Sequence edits to a minibinder against a carboxymuconolactone decarboxylase family protein

The target is a carboxymuconolactone decarboxylase family protein from Corynebacterium.

Target sequence: MVESMKPMPITSSTRPGPGRGTDIALLARLANRIGAQVQGTKTLNLFGAVGRARRNFLPWLLYSGSLMPFGILPRRQSELVILRVATLRDSRYELEHHTTMGKRFGLSDADIEAVKRPEHGFTGRTGVILDATNDLIEHRQITDEVWERLRDHLSDKEITALLLLVTNYDGLATVMDVLQVPLDEKR

Starting binder sequence: LLDAILLFYADRVEEALDEADEDDDDGDEPLTPIERRKRAANRRLVDDIKSGKRSPFDILIYIIKNF

In silico complex, binder last:
């Protein structure tokens, strides 16, 4: 029996962090200014990071927009899912950003505390959505027990939207971790 | 070209809003008042873009502000 998991390698290499100025797409520079103003920060480093990929920025923004704010899942549930992914991935960037956004869209302090607990305590549709998020992050699969409960509350369309939301934010956490994107500085 | 892409995108957003309204009507958890207001704001944006009252570019600004 393997007694312990191999820890993630410690890296000593310099990582580029978010891009600035001409290192990022023009639209990403604009989005950074607008987003930072909305968030009350000096920058929105997420857009600087993704903006390094230049031509990928516009499709990425449109795809992300189709998940939120234009997604079919209710915004409260989407924000809880993102906070759950961020908790499970230990993404401090997404935790901080989506604590702010979640409150803006009606999450209470109690909701935010609960979603971070190993046993979140949500029930019904919201509870099963978070249980499915656990399965996806931990196993890259949904267990049959959770799947049957998921089907009781969500259509195939809604389940697919959930999968796209979870995998998008899981992938984004990886991008930000590899690039070593710092937290946004407050103004 | 960008305007054409964003108008196409607005059409897709409208379809997603129609689907979300159907799911909410059939769902077992009602939207909160805040969620209802945000769904209405999304619909107004799309309607204004499609009618020409707002620039298609405003959909990008809206995504950025609500990200």
């Amino acid at each position: 029996m393997v007694e312990s998991m191999k820890p993630m390698p410690i890296t000593s290499s310099t990582r580029p962090g978010p891009g600035r100025g001409t290192d990022i797409a023009l639209l990403a520079r604009l989005a950074n200014r607008i987003g930072a103003q909305v968030q009350g920060t000096k920058t929105l480093n997420l857009f600087g990071a993704v903006g390094r990929a230049r031509r990928n920025f516009l499709p990425w923004l449109l795809y992300s927009g189709s998940l939120m704010p234009f997604g079919i899942l209710p915004r409260r549930q989407s924000e809880l899912v993102i906070l759950r992914v961020a908790t499970l991935r230990d993404s401090r960037y997404e935790l901080e950003h989506h604590t702010t956004m979640g409150k803006r869209f009606g999450l209470s302090d109690a909701d935010i505390e609960a979603v971070k607990r190993p046993e979140h305590g949500f029930t019904g549709r919201t509870g099963v959505i978070l249980d499915a998020t656990n399965d996806l992050i931990e196993h890259r699969q949904i267990t049959d027990e959770v799947w049957e409960r998921l089907r009781d509350h969500l259509s195939d369309k809604e389940i697919t939207a959930l999968l796209l939301l979870v995998t998008n934010y899981d992938g984004l956490a990886t991008v930000m971790d590899v690039l070593q994107v710092p937290l946004d500085e407050k103004r | 070209l960008l305007d054409a892409i964003l108008l196409f995108y607005a059409d897709r957003v409208e379809e997603a809003l129609d689907e979300a309204d159907e799911d909410d009507d059939d769902g077992d958890e009602p939207l909160t008042p805040i969620e209802r207001r945000k769904r209405a704001a999304n619909r107004r944006l799309v309607d204004d873009i499609k009618s020409g009252k707002r620039s298609p570019f405003d959909i990008l600004i809206y995504i950025i502000k609500n990200f």

All structures and effects on binding described here come from computational prediction, not measurement.

With E35A introduced in the first trial, the binder's predicted affinity falls sharply. Glu35, in the binder's second helix, hydrogen-bonds to the backbone of target Arg76, whereas alanine has no polar group to offer and makes no stable contact. Binder Leu31 also loses its packing against target Pro74, suggesting that the glutamate anchors this stretch. The starting design remains the incumbent, the best design so far.

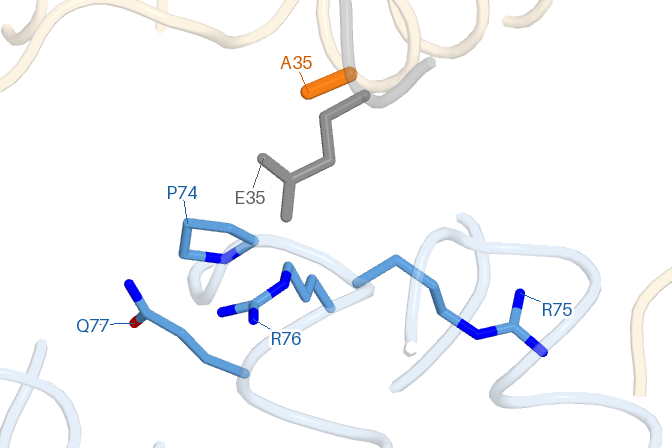
E35A near target Pro74, Arg75, Arg76 and Gln77, with the old side chain in gray, the new one in orange and target residues in blue. Here and below, any dashes link polar atoms that lie close in one sampled model; only those that persist from model to model count as bonds in the text.

If R39Q is made, binding is likely to be comparable. Arg39, one turn along the same helix, hydrogen-bonds to the backbone of target Ile72, and the shorter glutamine does not. Binder Asp28 meanwhile gains a salt bridge with target Arg125 but approaches the like-charged Glu158. The arginine's bond appears dispensable or compensated, and the edit is not kept.

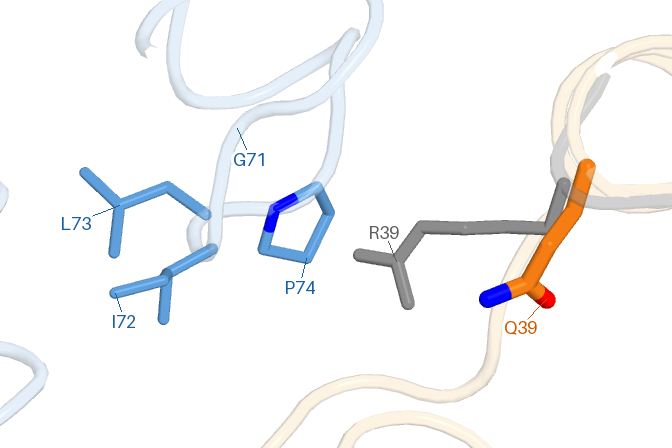
R39Q beside target Gly71, Ile72, Leu73 and Pro74.

A20D/I64Y/F67W greatly lowers predicted affinity. In the incumbent, Ala20 of the first helix rests on target Ile72, Ile64 of the third helix on target Ala31, Ile34 and Leu61, and terminal Phe67 on target Leu46, Phe47, Trp60 and Ser64. The variant cannot be placed reliably on the target. Added charge or bulk at these largely nonpolar sites could be responsible, but the effects cannot be separated. The incumbent stands.

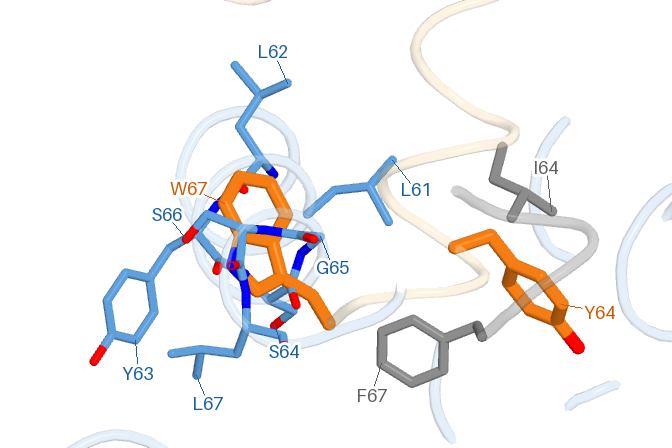
F67W and I64Y, with the variant laid onto the earlier design's pose, near target Leu61 through Leu67.

With K38E, the incumbent is expected to be outperformed. Lys38, in the second helix, packs against target Phe105. Glutamate preserves that contact and adds both packing and a salt bridge with target Arg75, while binder Glu35 gains contact with target Pro74. An acid plausibly suits a position within reach of an arginine better than another positive charge does. This variant becomes the incumbent.

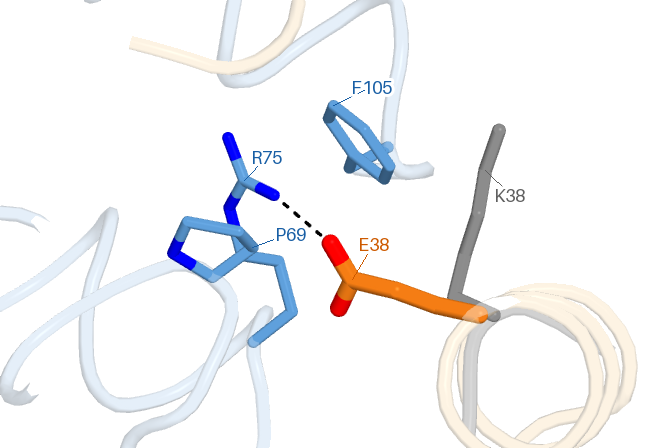
K38E with target Pro69, Arg75 and Phe105.

The predicted effect of F67M, judged against the new incumbent, is neutral. The flexible methionine retains the terminal residue's contacts with target Phe47 and Trp60, gives up Leu46, Leu61 and Ser64, and forms a hydrogen bond from its backbone to target His97. An aromatic ring seems unnecessary here, but the edit is not adopted.

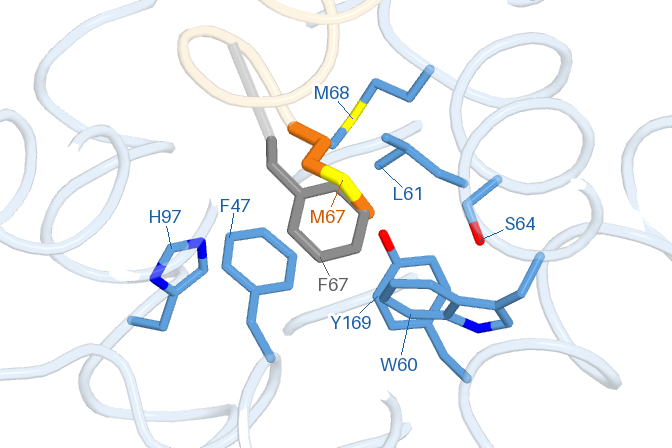
F67M among target Phe47, Trp60, Leu61, Ser64, Met68, His97 and Tyr169.

With I49V introduced, modelled affinity holds steady. Neither isoleucine nor valine at this second-helix position makes a lasting contact with the target, which may explain why the smaller side chain is tolerated. Binder Ile59 loses its contact with target Phe70 at no evident cost. The incumbent is unchanged.

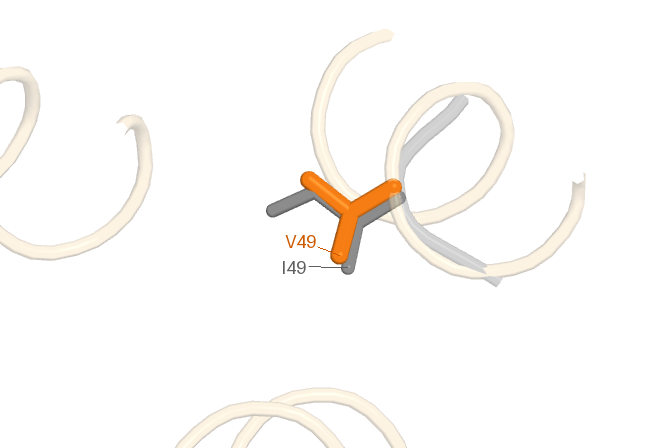
I49V, with no target residue close enough to be drawn.

If R39H/L45I/I64Y is made, binding is likely to be much poorer. The edits alter the binder's hydrogen-bond donor to the target Ile72 backbone, a leucine lying against target Phe70, and the isoleucine that meets target Ala31, Ile34 and Leu61. No dependable binding arrangement emerges, and the variant is discarded. Tyr64 recurs from the earlier triple edit, making crowding at that site a suspect, although it is not tested alone.

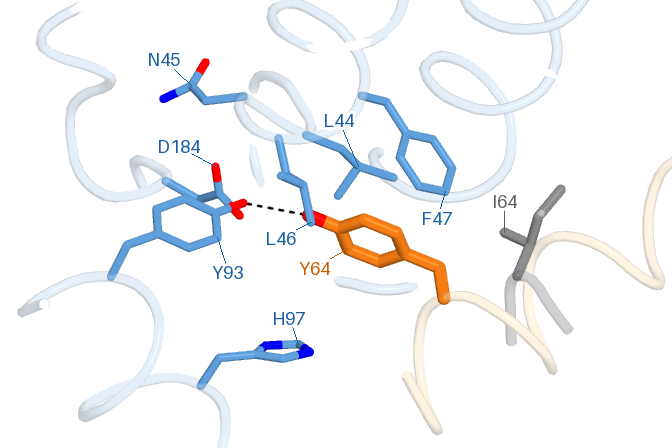
I64Y with target Leu44, Asn45, Leu46, Phe47, Tyr93, His97 and Asp184.

D23N leaves predicted affinity essentially unchanged. Asp23, in the first helix, forms a salt bridge with target Lys157 but also sits near the negative charge of target Glu158. Neutral asparagine loses both the attraction and the repulsion while packing against Glu158, so the changes may cancel. The edit is not kept.

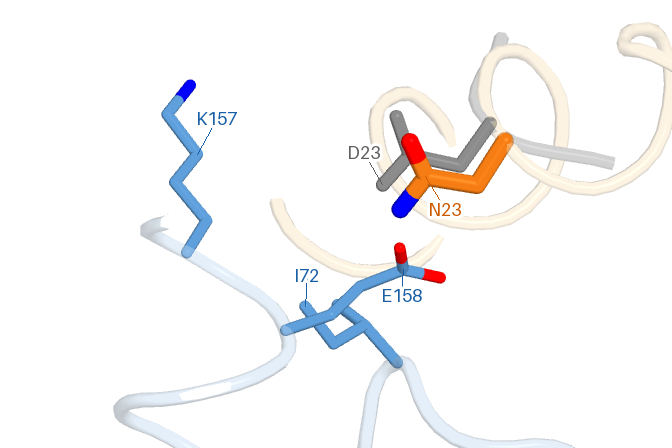
D23N near target Ile72, Lys157 and Glu158.

Under Y9F/V13A/F67M, the incumbent is expected to be matched, and it stays in place. In the first helix, Phe9 lacks the hydroxyl that bonds Tyr9 to the backbone of target Leu62 and Ser66, but packs against both and against Phe70. Ala13, like valine, reaches target Phe70, and Met67 again contacts target Phe47 and Trp60. Binder Asn66 gains a hydrogen bond to target Arg104, perhaps offsetting losses that include the salt bridge from binder Asp23 to target Lys157.

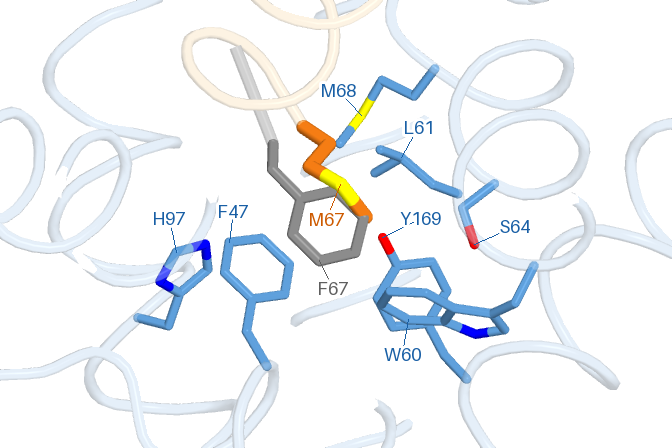
F67M with target Phe47, Trp60, Leu61, Ser64, Met68, His97 and Tyr169.

The computed effect of I34L/E38P/I59F on binding is a large reduction. Binder residue 34 shifts from target Phe105 to Gly106, while residue 59 stays on target Phe70. Pro38 still touches target Arg75 and Phe105 but cannot form the salt bridge, and binder Glu35 loses its hold on target Pro74 and the backbone of Arg75 and Arg76. Proline may distort the second helix, though its share of the loss is not isolated. The edits are dropped.

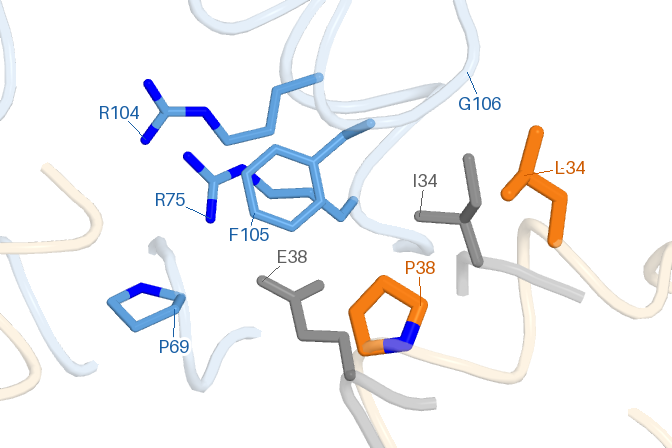
E38P and I34L near target Pro69, Arg75, Arg104, Phe105 and Gly106.

With V13A/D23N/F67M introduced, predicted affinity stays about level. Ala13 still meets target Phe70, Asn23 packs against target Glu158 without the bridge to Lys157, and Met67 holds on to target Phe47 and Trp60. Binder Glu29 and Asn66 gain hydrogen bonds to target Gln77 and Arg104, respectively, while binder Arg39 loses its bond to target Ile72. These exchanges appear to balance, and the incumbent is retained.

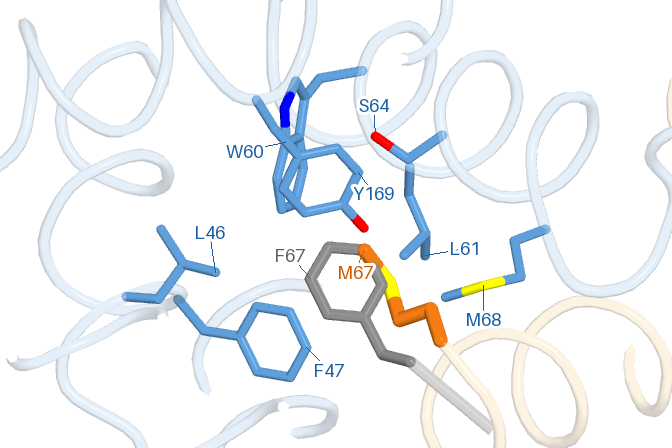
F67M beside target Leu46, Phe47, Trp60, Leu61, Ser64, Met68 and Tyr169.

If A16L/D23H/F67I is made, binding is likely to be better. Ala16, in the first helix, only grazes target Phe70, whereas the longer leucine packs against target Ser66. His23 replaces the mixed charge interactions of aspartate with a hydrogen bond to target Ser155 and packing against Glu158. Ile67 gives up the aromatic contacts of phenylalanine, keeps target Ser64 and bonds through its backbone to target His97. Binder Arg39 also gains a bond to the backbone of target Gly71. No edit can be credited individually, and all three pass into the new incumbent.

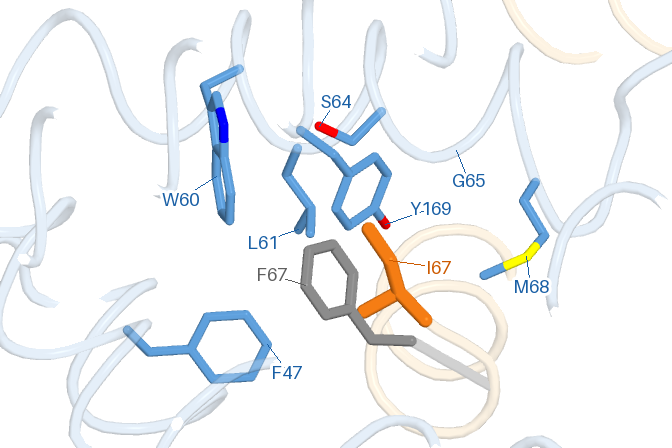
F67I among target Phe47, Trp60, Leu61, Ser64, Gly65, Met68 and Tyr169.

Y9F on its own keeps modelled affinity about the same. Removing the hydroxyl eliminates hydrogen bonding to the backbone of target Leu62 and Ser66, but the ring packs against those residues and Phe70. Packing therefore seems to be sufficient at this position. The incumbent keeps Tyr9.

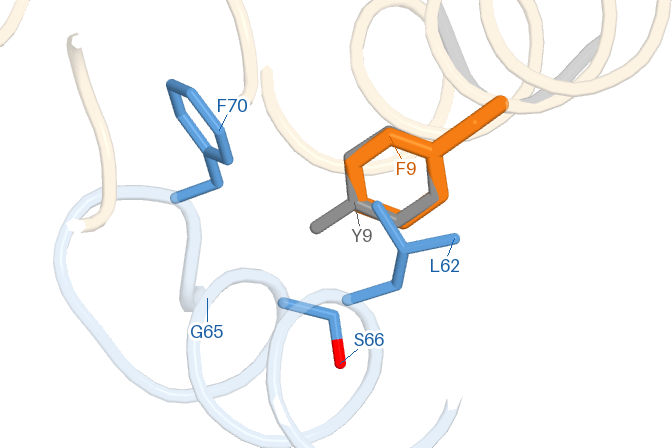
Y9F with target Leu62, Gly65, Ser66 and Phe70.

Against V13A/L16S/I67M, the incumbent is expected to remain the better binder. Ala13 maintains contact with target Phe70, and Met67 moves from target Ser64 to Phe47 and Trp60. Ser16 trades leucine's packing on target Ser66 for a hydrogen bond to the Phe70 backbone. Binder His23 loses its bond to target Ser155, and binder Leu45 leaves target Phe70. Because Ala13 and Met67 are tolerated in earlier trials, the loss of Leu16 is a plausible cause, though the background differs. The edits are not kept.

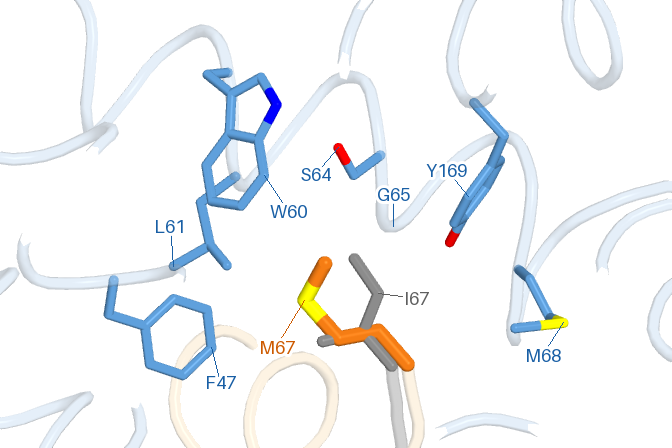
I67M near target Phe47, Trp60, Leu61, Ser64, Gly65, Met68 and Tyr169.

The predicted effect of I5L/E29S/I64N is a steep reduction in binding. Ile5 in the first helix and Glu29 in the following loop make only marginal contact, the former with target Leu62 and the latter with target Gln77, Arg125 and Thr126. Ile64, by contrast, sits against target Ala31, Ile34, Phe47 and Leu61. The variant yields no trustworthy complex and is set aside. A polar amide on this hydrophobic patch is the likeliest explanation, although the edits are not separated.

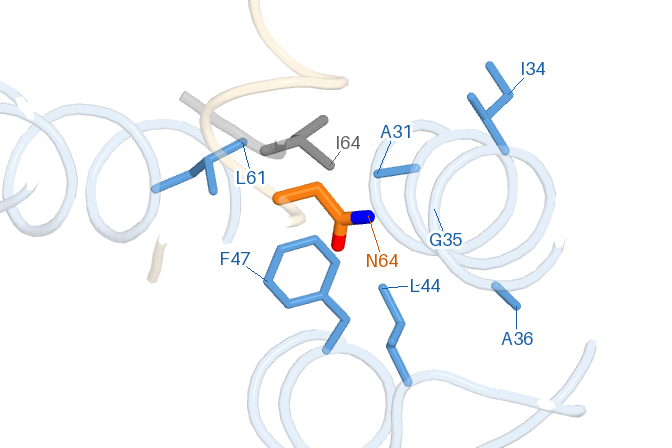
I64N with target Ala31, Ile34, Gly35, Ala36, Leu44, Phe47 and Leu61.

With Y62Q/I63Y/N66Q introduced into the third helix, computed affinity drops substantially. Gln62 loses the packing of tyrosine against target Pro69 and Phe70. The bulkier Tyr63 gains target Ser64 and Pro69 but loses Leu62, and Gln66 keeps the contacts of asparagine while adding target Phe105. Binder Leu60 also separates from target Leu58 and Leu62, and binder Leu45 from target Phe70. The new contacts apparently cannot make up for the disturbed hydrophobic fit, and the incumbent stands.

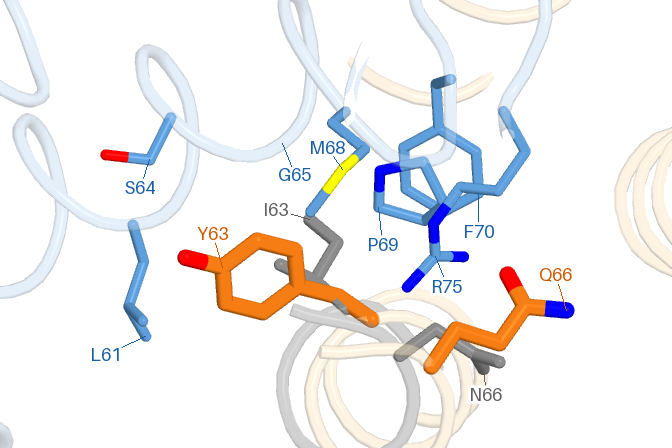
I63Y and N66Q near target Leu61, Ser64, Gly65, Met68, Pro69, Phe70 and Arg75.

If I34V/R39A/N42M is made in the second helix, binding is likely to be poorer. Val34 still touches target Phe105, but Ala39 forfeits hydrogen bonding to the backbone of target Gly71 and Ile72. Met42 packs against target Pro69 and Phe70 without asparagine's bond to the Pro69 backbone. In the first helix, Leu16 shifts from target Ser66 to Phe70 and Gly71, while Glu19 and Ala20 lose target Lys157 and Ile72, respectively. Since R39Q alone is neutral, the cost may lie in the combined loss of bonds to this target loop. The incumbent is retained.

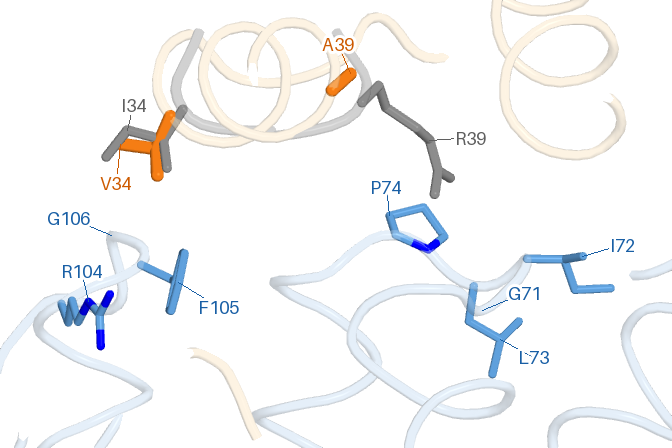
I34V and R39A with target Gly71, Ile72, Leu73, Pro74, Arg104, Phe105 and Gly106.

The best design overall carries A16L/D23H/K38E/F67I. It is predicted to bind far better than the starting design, with a confidently modelled interface.

Final binder sequence: LLDAILLFYADRVEELLDEADEHDDDGDEPLTPIERRERAANRRLVDDIKSGKRSPFDILIYIIKNI

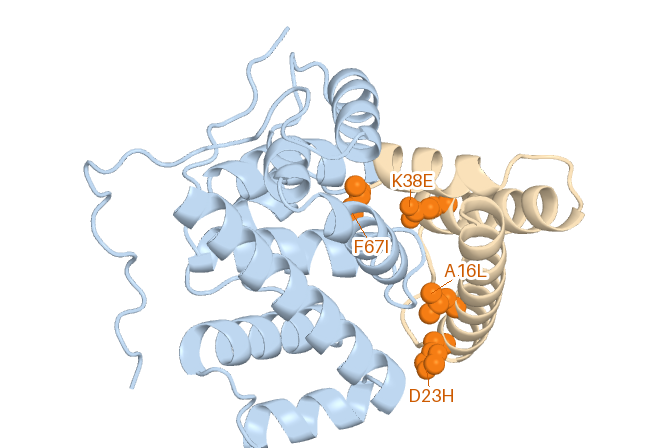
The whole final complex, with the target in pale blue, the binder in pale orange and side chains that differ from the start as orange spheres.

For this target, the predictions favor hydrophobic packing flanked by well-placed polar groups. Binder Leu60, Ile63 and Ile64 cover the target's nonpolar helical surface around Leu61 and Leu62, while binder Tyr9, Leu45 and Tyr62 gather around target Phe70. The clearest single-edit evidence supports glutamate at binder positions 35 and 38, the first bonding to the backbone of target Arg75 and Arg76 and the second pairing with the charge of Arg75. Leu16, His23 and Ile67 are favored as a set, and Arg39 and Asn42 are best not both replaced with nonpolar residues.

The models tolerate phenylalanine at binder position 9, alanine at 13, valine at 49 and, in some backgrounds, methionine at 67. They argue against removing the carboxylate of Glu35 and, on evidence from combined edits only, against proline at 38, serine at 16, remodelling Tyr62 and Ile63, or replacing Ile64 with a bulky aromatic or polar side chain.